Designing a minibinder against Prevotellaceae ribonuclease H

The target is ribonuclease H from Prevotellaceae, a member of the enzyme family that cleaves the RNA in RNA–DNA hybrids.

Target sequence: MTQDTSTYYVWIGGSCDYGHKERAGGAAVVIEHNGNIISRDVISDLHTTEFRMMLTLMIKVMQEIPGGSDILFLTNAAYIQNFDKTPTAKSANPDLIIQCIEEKKRHNSVGVKIVQYHKSPLLIETHDRATEAMAKTRKQFHQKNK

The starting binder is a helical protein of 64 residues: VDLDEFTSEDLIFMLLSFATKGFADPQEAKDLIEWVKKNDPDSPESRARLKAAIERAIEKQQAQ

This is the structural model for those sequences.
């Protein structure tokens, strides 16, 4: 009979506040497997970019999912399609892209699908949680420095 | 933010993020990025146009 195909669907969103000097950022994921949400995660940092936050969390997810898996990242951030393109001297975040390429090798397939934000409740959740984490980290920075 | 510390590819990705989130016009961002890719992203003119677009987007974000 049909073999059970269990792709990990990873909804991912990010945010970064470029309007303030500390450039607080965040990213969040919701992971689905076999029709169930199996994990949620969020990260934040200072002096970052949205792209760096997204790549960092993608690496973490690829490390945590068992090797030999099929992984599909779902996002509305089209630039994420560059996560596995061999970097050049002009590439943004070449260090993280190299890590993404190495982590992808541990799996059967890792891809990105661009989806519509407004039709994707779990993607909306990731953006909300990423923004919340960003704002919380910014607030903590201001409290520590005042 | 000091946009001079960013690579041209970073600036392109920042502009795309702003357009996705409604702080820059998607078609204007697309047109600028296409122009920049055809005219050397690292040229002074390309960097100036990218930075100006990002600065406008930042102002729009901060106005909300």

The site includes a target strand and loop running from G14 to R23, a patch around T49, E50 and F51, the region of N76 and Y79, and the loop from K90 to N93. All structures and effects on binding described here are computed predictions, not measurements. Each mutant changes the binder and is compared with the incumbent, the best design so far.

1. What do D10V and F18H, both in the binder's first helix, do to the starting design? Result: the predicted effect is strongly negative. Binder D10 rests against target A92, and binder F18 against target Y18, but the mutant cannot be placed reliably. Losing an acid or a nonpolar ring could each matter, and the pair does not separate them.

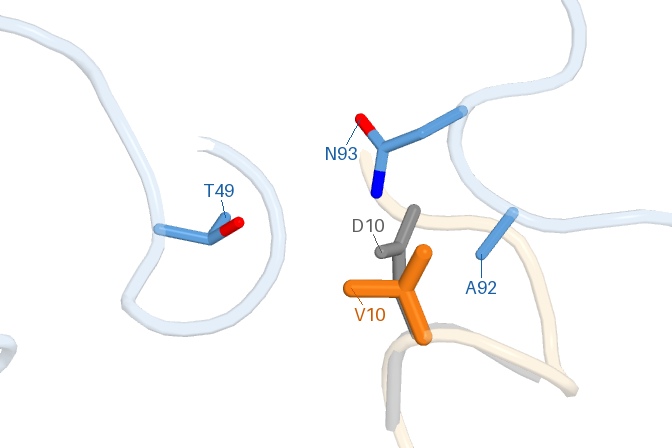
D10V near target T49, A92 and N93, with the mutant laid onto the earlier design's pose; old side chains are gray, new ones orange and target residues blue. Dashes in these pictures mark polar contacts in a single prediction; the text counts only contacts that most of the models share.

2. How does the design respond to I58N and Q62E in the third helix? Result: the predicted effect is negative. Binder I58 lies against target Y18, whereas N58 hydrogen-bonds to the backbone of target G19. Binder Q62 loses its own bond to that backbone on becoming glutamate. The new bond apparently does not repay these losses.

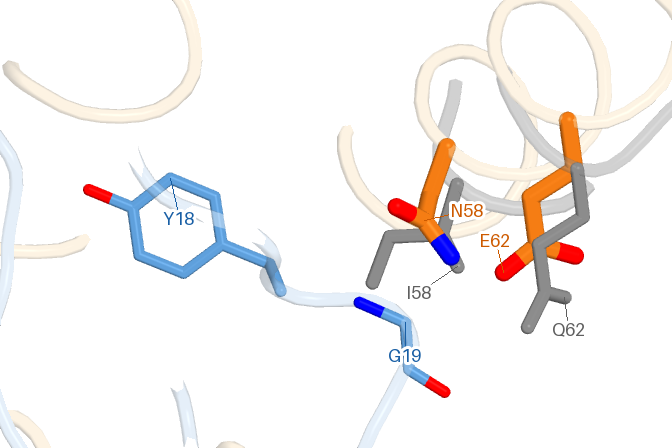
I58N and Q62E with target Y18 and G19.

3. What follows from E5Q, in the binder's opening loop, together with I58E? Result: a large negative effect is predicted. No dependable binding mode emerges. Binder E5 only grazes target R23 in the incumbent, so the likelier cause is putting a charge in place of the hydrophobic I58 beside target Y18.

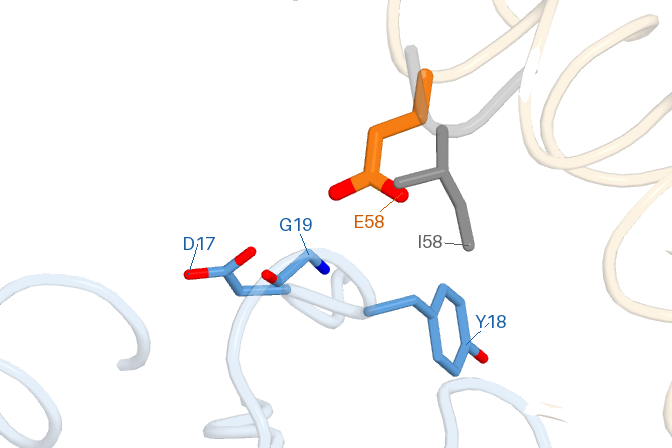
I58E with target D17, Y18 and G19.

4. What happens with F13N in the first helix and I58H in the third? Result: the predicted effect is strongly negative. Binder F13 nestles among target F51, Y79, N82 and A92, a partly aromatic surface that a small amide would cover poorly. The isoleucine against target Y18 goes too, and the mutant's position is uncertain. Either change could be responsible.

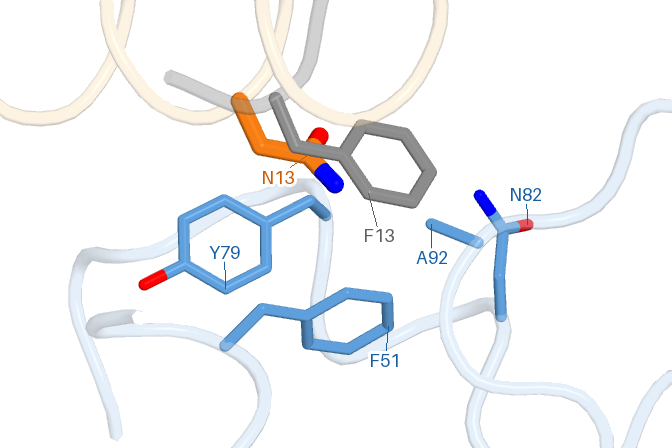
F13N with target F51, Y79, N82 and A92.

5. How do S17T and T20H, about a turn apart in the first helix, fare? Result: the predicted effect is negative, and large. Binder S17 hydrogen-bonds to target E50, while T17 merely presses against it despite keeping a hydroxyl. Binder H20, like the threonine it replaces, only brushes target N76, and it also skims A78. The lost bond is a plausible cause, though histidine's bulk may contribute.

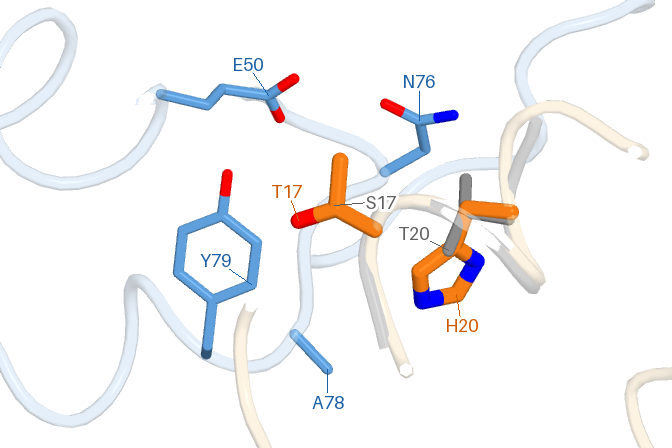
S17T and T20H with target E50, N76, A78 and Y79.

6. What comes of the loop changes E5S and D42F? Result: the prediction shows a negative effect. Binder D42 forms a salt bridge with target K90; phenylalanine can lean on the lysine but cannot pair with its charge. That seems a greater loss than the faint contact with target R23 given up at binder position 5.

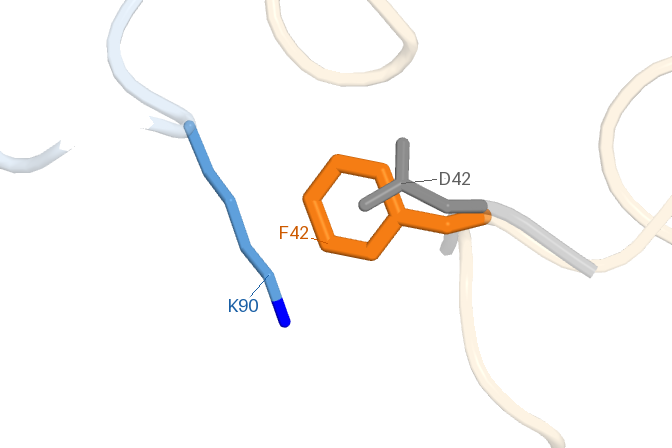
D42F with target K90.

7. What does Q61L, in the third helix, do alone? Result: its predicted effect is negative. Binder Q61 lightly touches the target from C16 to G19, while leucine finds no lasting contact. This suggests that the position suits a polar side chain better than a hydrophobic one.

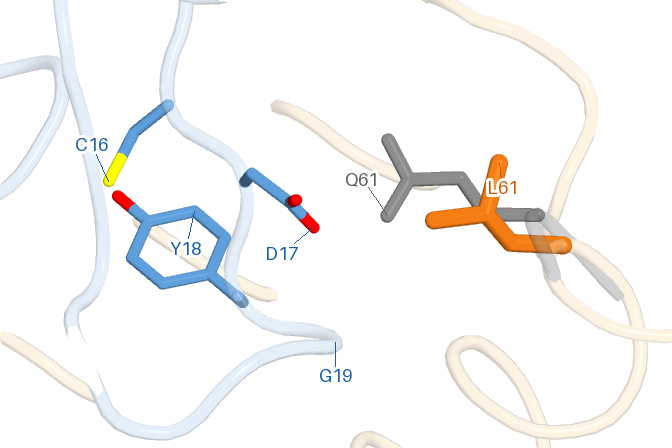
Q61L with target C16, D17, Y18 and G19.

8. How does the design take T7P, in the opening loop, with T20N? Result: the predicted effect is positive, and this mutant becomes the incumbent. Binder P7 settles against target A92, which threonine only skimmed, although binder F13 loses its contact with that alanine. Binder N20 turns a glancing contact with target N76 into a backbone hydrogen bond. Proline may also stiffen the loop, but neither change can be credited alone.

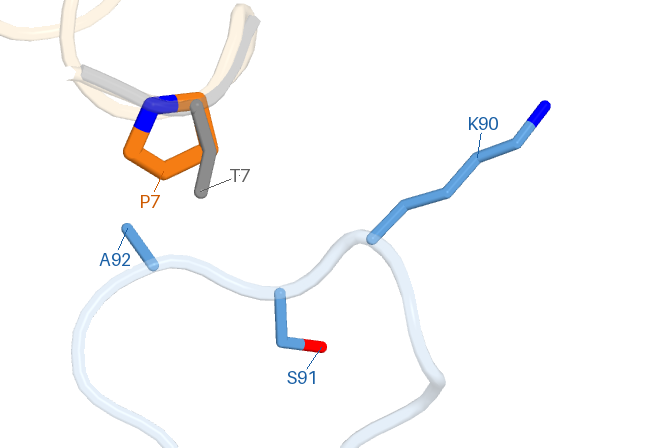
T7P with target K90, S91 and A92.

9. What is the effect of E5S with E9Y, early in the first helix? Result: it is predicted to be negative. In this incumbent, binder E5 forms a salt bridge with target R23, and binder E9 lies along target S91 and A92, hydrogen-bonding to the A92 backbone. Serine and tyrosine keep neither interaction. Target A92 also trades binder P7 for F13, hinting at a local shift.

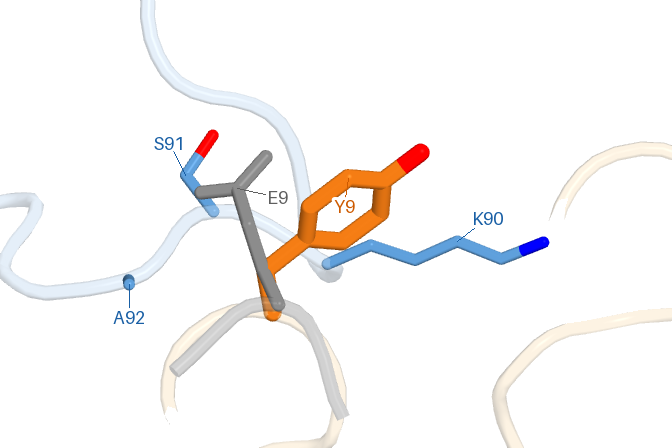
E9Y with target K90, S91 and A92.

10. Where do P7R and E9D leave the design? Result: the effect is negative in the prediction. Binder R7 leaves target A92 to bond with the S91 backbone and touch P94. The shorter binder D9 contacts target K90 and S91 but misses the A92 backbone bond. Binder P41 and F13 gain contacts, yet D42 loses its salt bridge to target K90. The new arrangement seems to fit this loop less well.

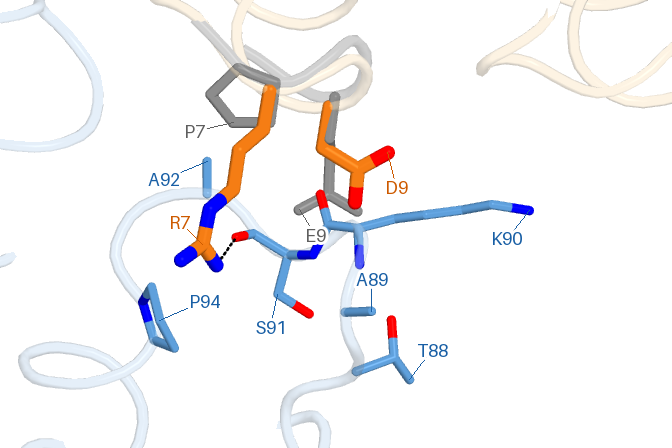
P7R and E9D with target T88, A89, K90, S91, A92 and P94.

11. What does the single change Q61R do? Result: the predicted effect is positive, making this the incumbent. Binder Q61 only just reaches target D17, whereas arginine hydrogen-bonds to target S15 and the backbone of C16. Its length and hydrogen-bond donors probably explain the gain, and leucine's lack of both fits the earlier loss here.

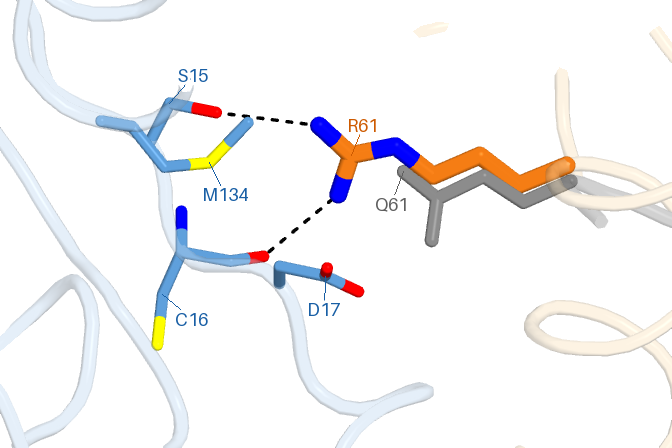
Q61R with target S15, C16, D17 and M134.

12. What happens when S17V is combined with R61Q? Result: the predicted effect is strongly negative. Binder V17 touches target E50 and Y79 but has no hydroxyl to bond with the acid, and binder Q61 gives up the bonds to target S15 and C16. Binder E9 also loses its backbone bond to target A92, while F13 gains contact with target N82. Reversing Q61R presumably explains part of the drop, and the lost serine the rest.

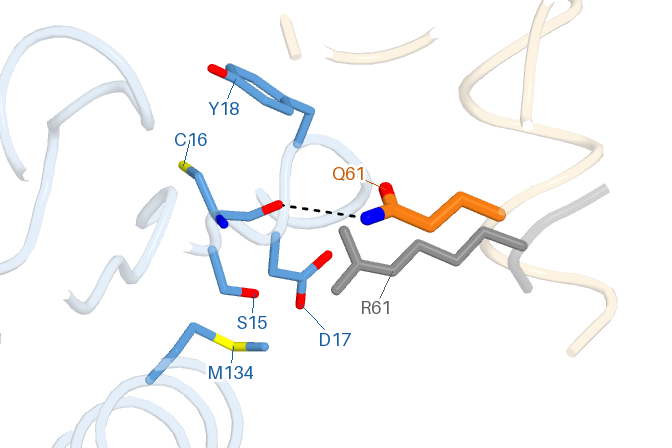
R61Q with target S15, C16, D17, Y18 and M134.

13. How do E5D and Q62K, near opposite ends of the binder, compare with the incumbent? Result: the predicted effect is about neutral, and the incumbent stays. Binder E5 is only loosely near target R23 here, and aspartate makes no stable contact. Binder K62 rests on target G19 without glutamine's backbone bond, which therefore appears dispensable.

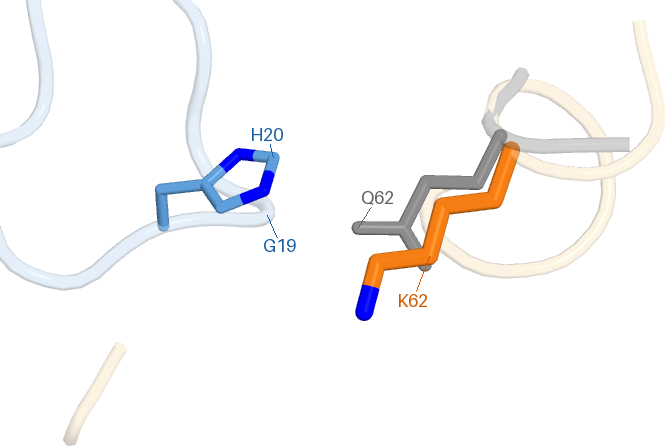
Q62K with target G19 and H20.

14. What do F6I, in the opening loop, and K21F, in the first helix, produce? Result: a strongly negative effect is predicted. Binder K21 bonds to the backbone of target G14 and forms a salt bridge with E50; phenylalanine does neither and lies against target Y117 and H127 instead. Binder I6 keeps target R23 but loses T49, and contacts shift at both ends of the binder. Leaving target E50 without its charged partner is probably costly, though F6I may share the blame.

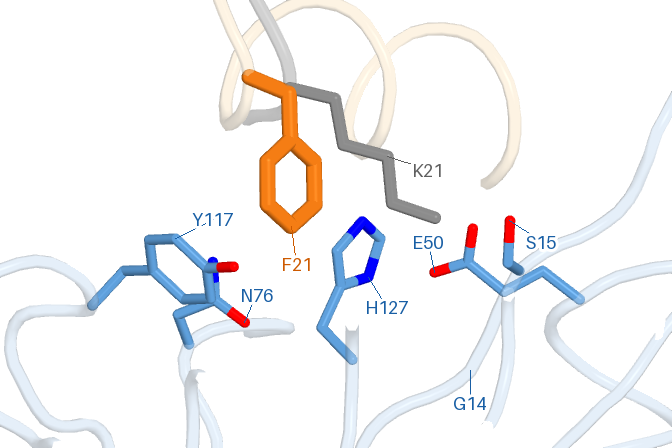
K21F with target G14, S15, E50, N76, Y117 and H127.

15. How does the first helix respond to E9N and F13L? Result: the predicted effect is a large negative one. Binder N9 bonds to the backbone of target K90 rather than A92. Binder L13 still meets target F51 and Y79, though without an aromatic ring. Binder K21 gains a bond to target H127, but binder F6, D10 and Q62 each lose a contact, suggesting that the whole binder sits differently.

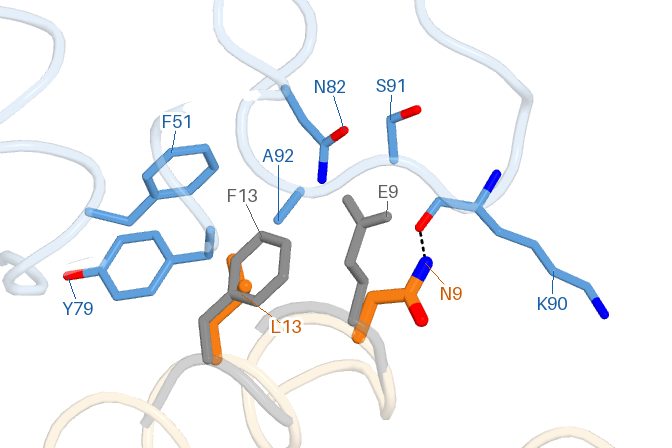
F13L and E9N with target F51, Y79, N82, K90, S91 and A92.

16. What comes of D10E and L16E, both in the first helix? Result: the predicted effect is positive, and both changes enter the incumbent. Binder D10 simply rests on target A92, while the longer E10 hydrogen-bonds to target T49 and N93 and lies against T49, F51 and A92. Binder E16 only brushes target Y79, where leucine had no regular contact. The contacts point to the extra reach at position 10, although it is not tested alone.

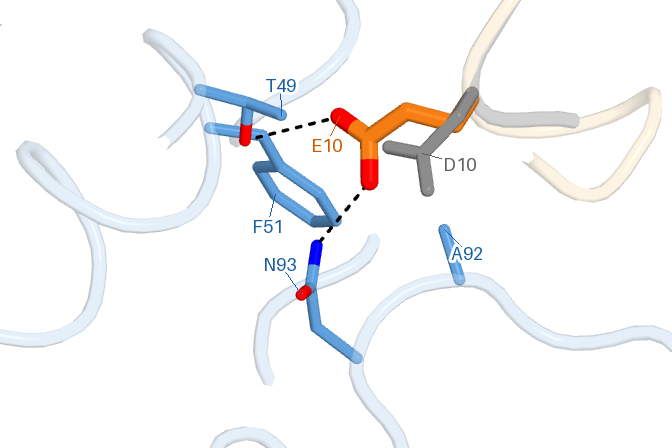
D10E with target T49, F51, A92 and N93.

17. What do N20S and P26F, the latter in the second helix, do? Result: the predicted effect is negative. The shorter binder S20 loses asparagine's bond to the backbone of target N76, while binder E9 gains contact with target S91. Neither residue at binder position 26 engages the target, so any effect there is not explained by contacts.

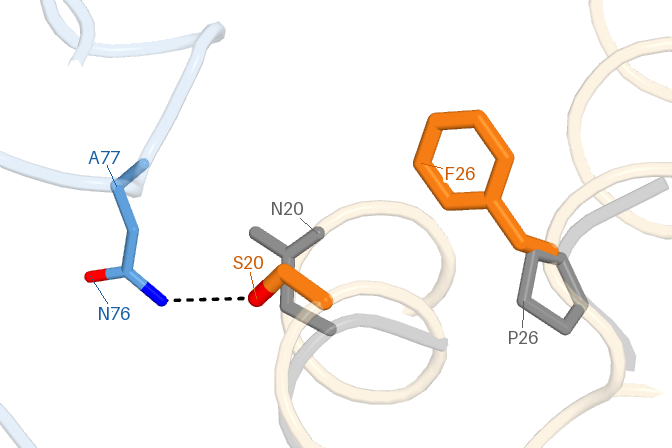
N20S and P26F with target N76 and A77.

The best design overall is mutant 16, carrying T7P, D10E, L16E, T20N and Q61R. Its interface is modelled with confidence, and its predicted binding is far better than that of the start.

Final sequence: VDLDEFPSEELIFMLESFANKGFADPQEAKDLIEWVKKNDPDSPESRARLKAAIERAIEKRQAQ

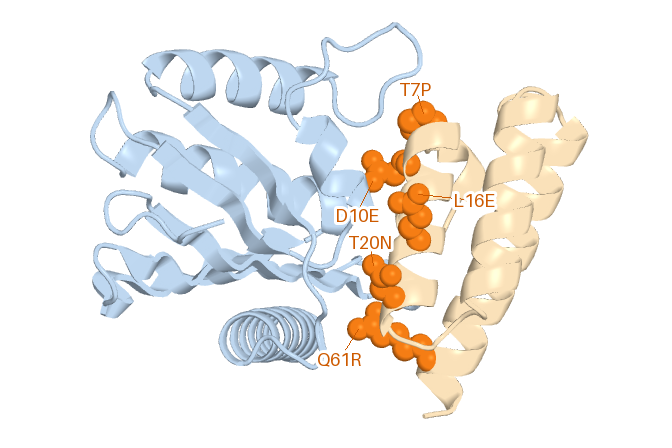
The final complex, with the target pale blue, the binder pale orange and side chains that differ from the start as orange spheres.

The predictions favor a binder that combines nonpolar contacts with polar groups of the right reach. The nonpolar side comes from binder F13 against target F51 and Y79, binder M14, F18 and I58 around target Y18, binder F6 on target R23 and T49, and binder P7 on target A92. Target E50 is best served by a small hydroxyl and a positive charge, binder S17 and K21.

Elsewhere, the favored binder residues are glutamate at 9 for the target A92 backbone, glutamate at 10 for target T49 and N93, asparagine at 20 for the target N76 backbone, aspartate at 42 for target K90, and arginine at 61 for target S15 and C16. Binder positions 5 and 62 tolerate at least some variation.

The predictions argue against polar replacements at binder positions 13, 18 and 58, leucine at 13 or 61, branched side chains at 17, shorter ones at 9 or 20, and aromatic rings in place of the charges at 9, 21 and 42. Only the preference at 61 rests on single changes; the others are inferred from pairs.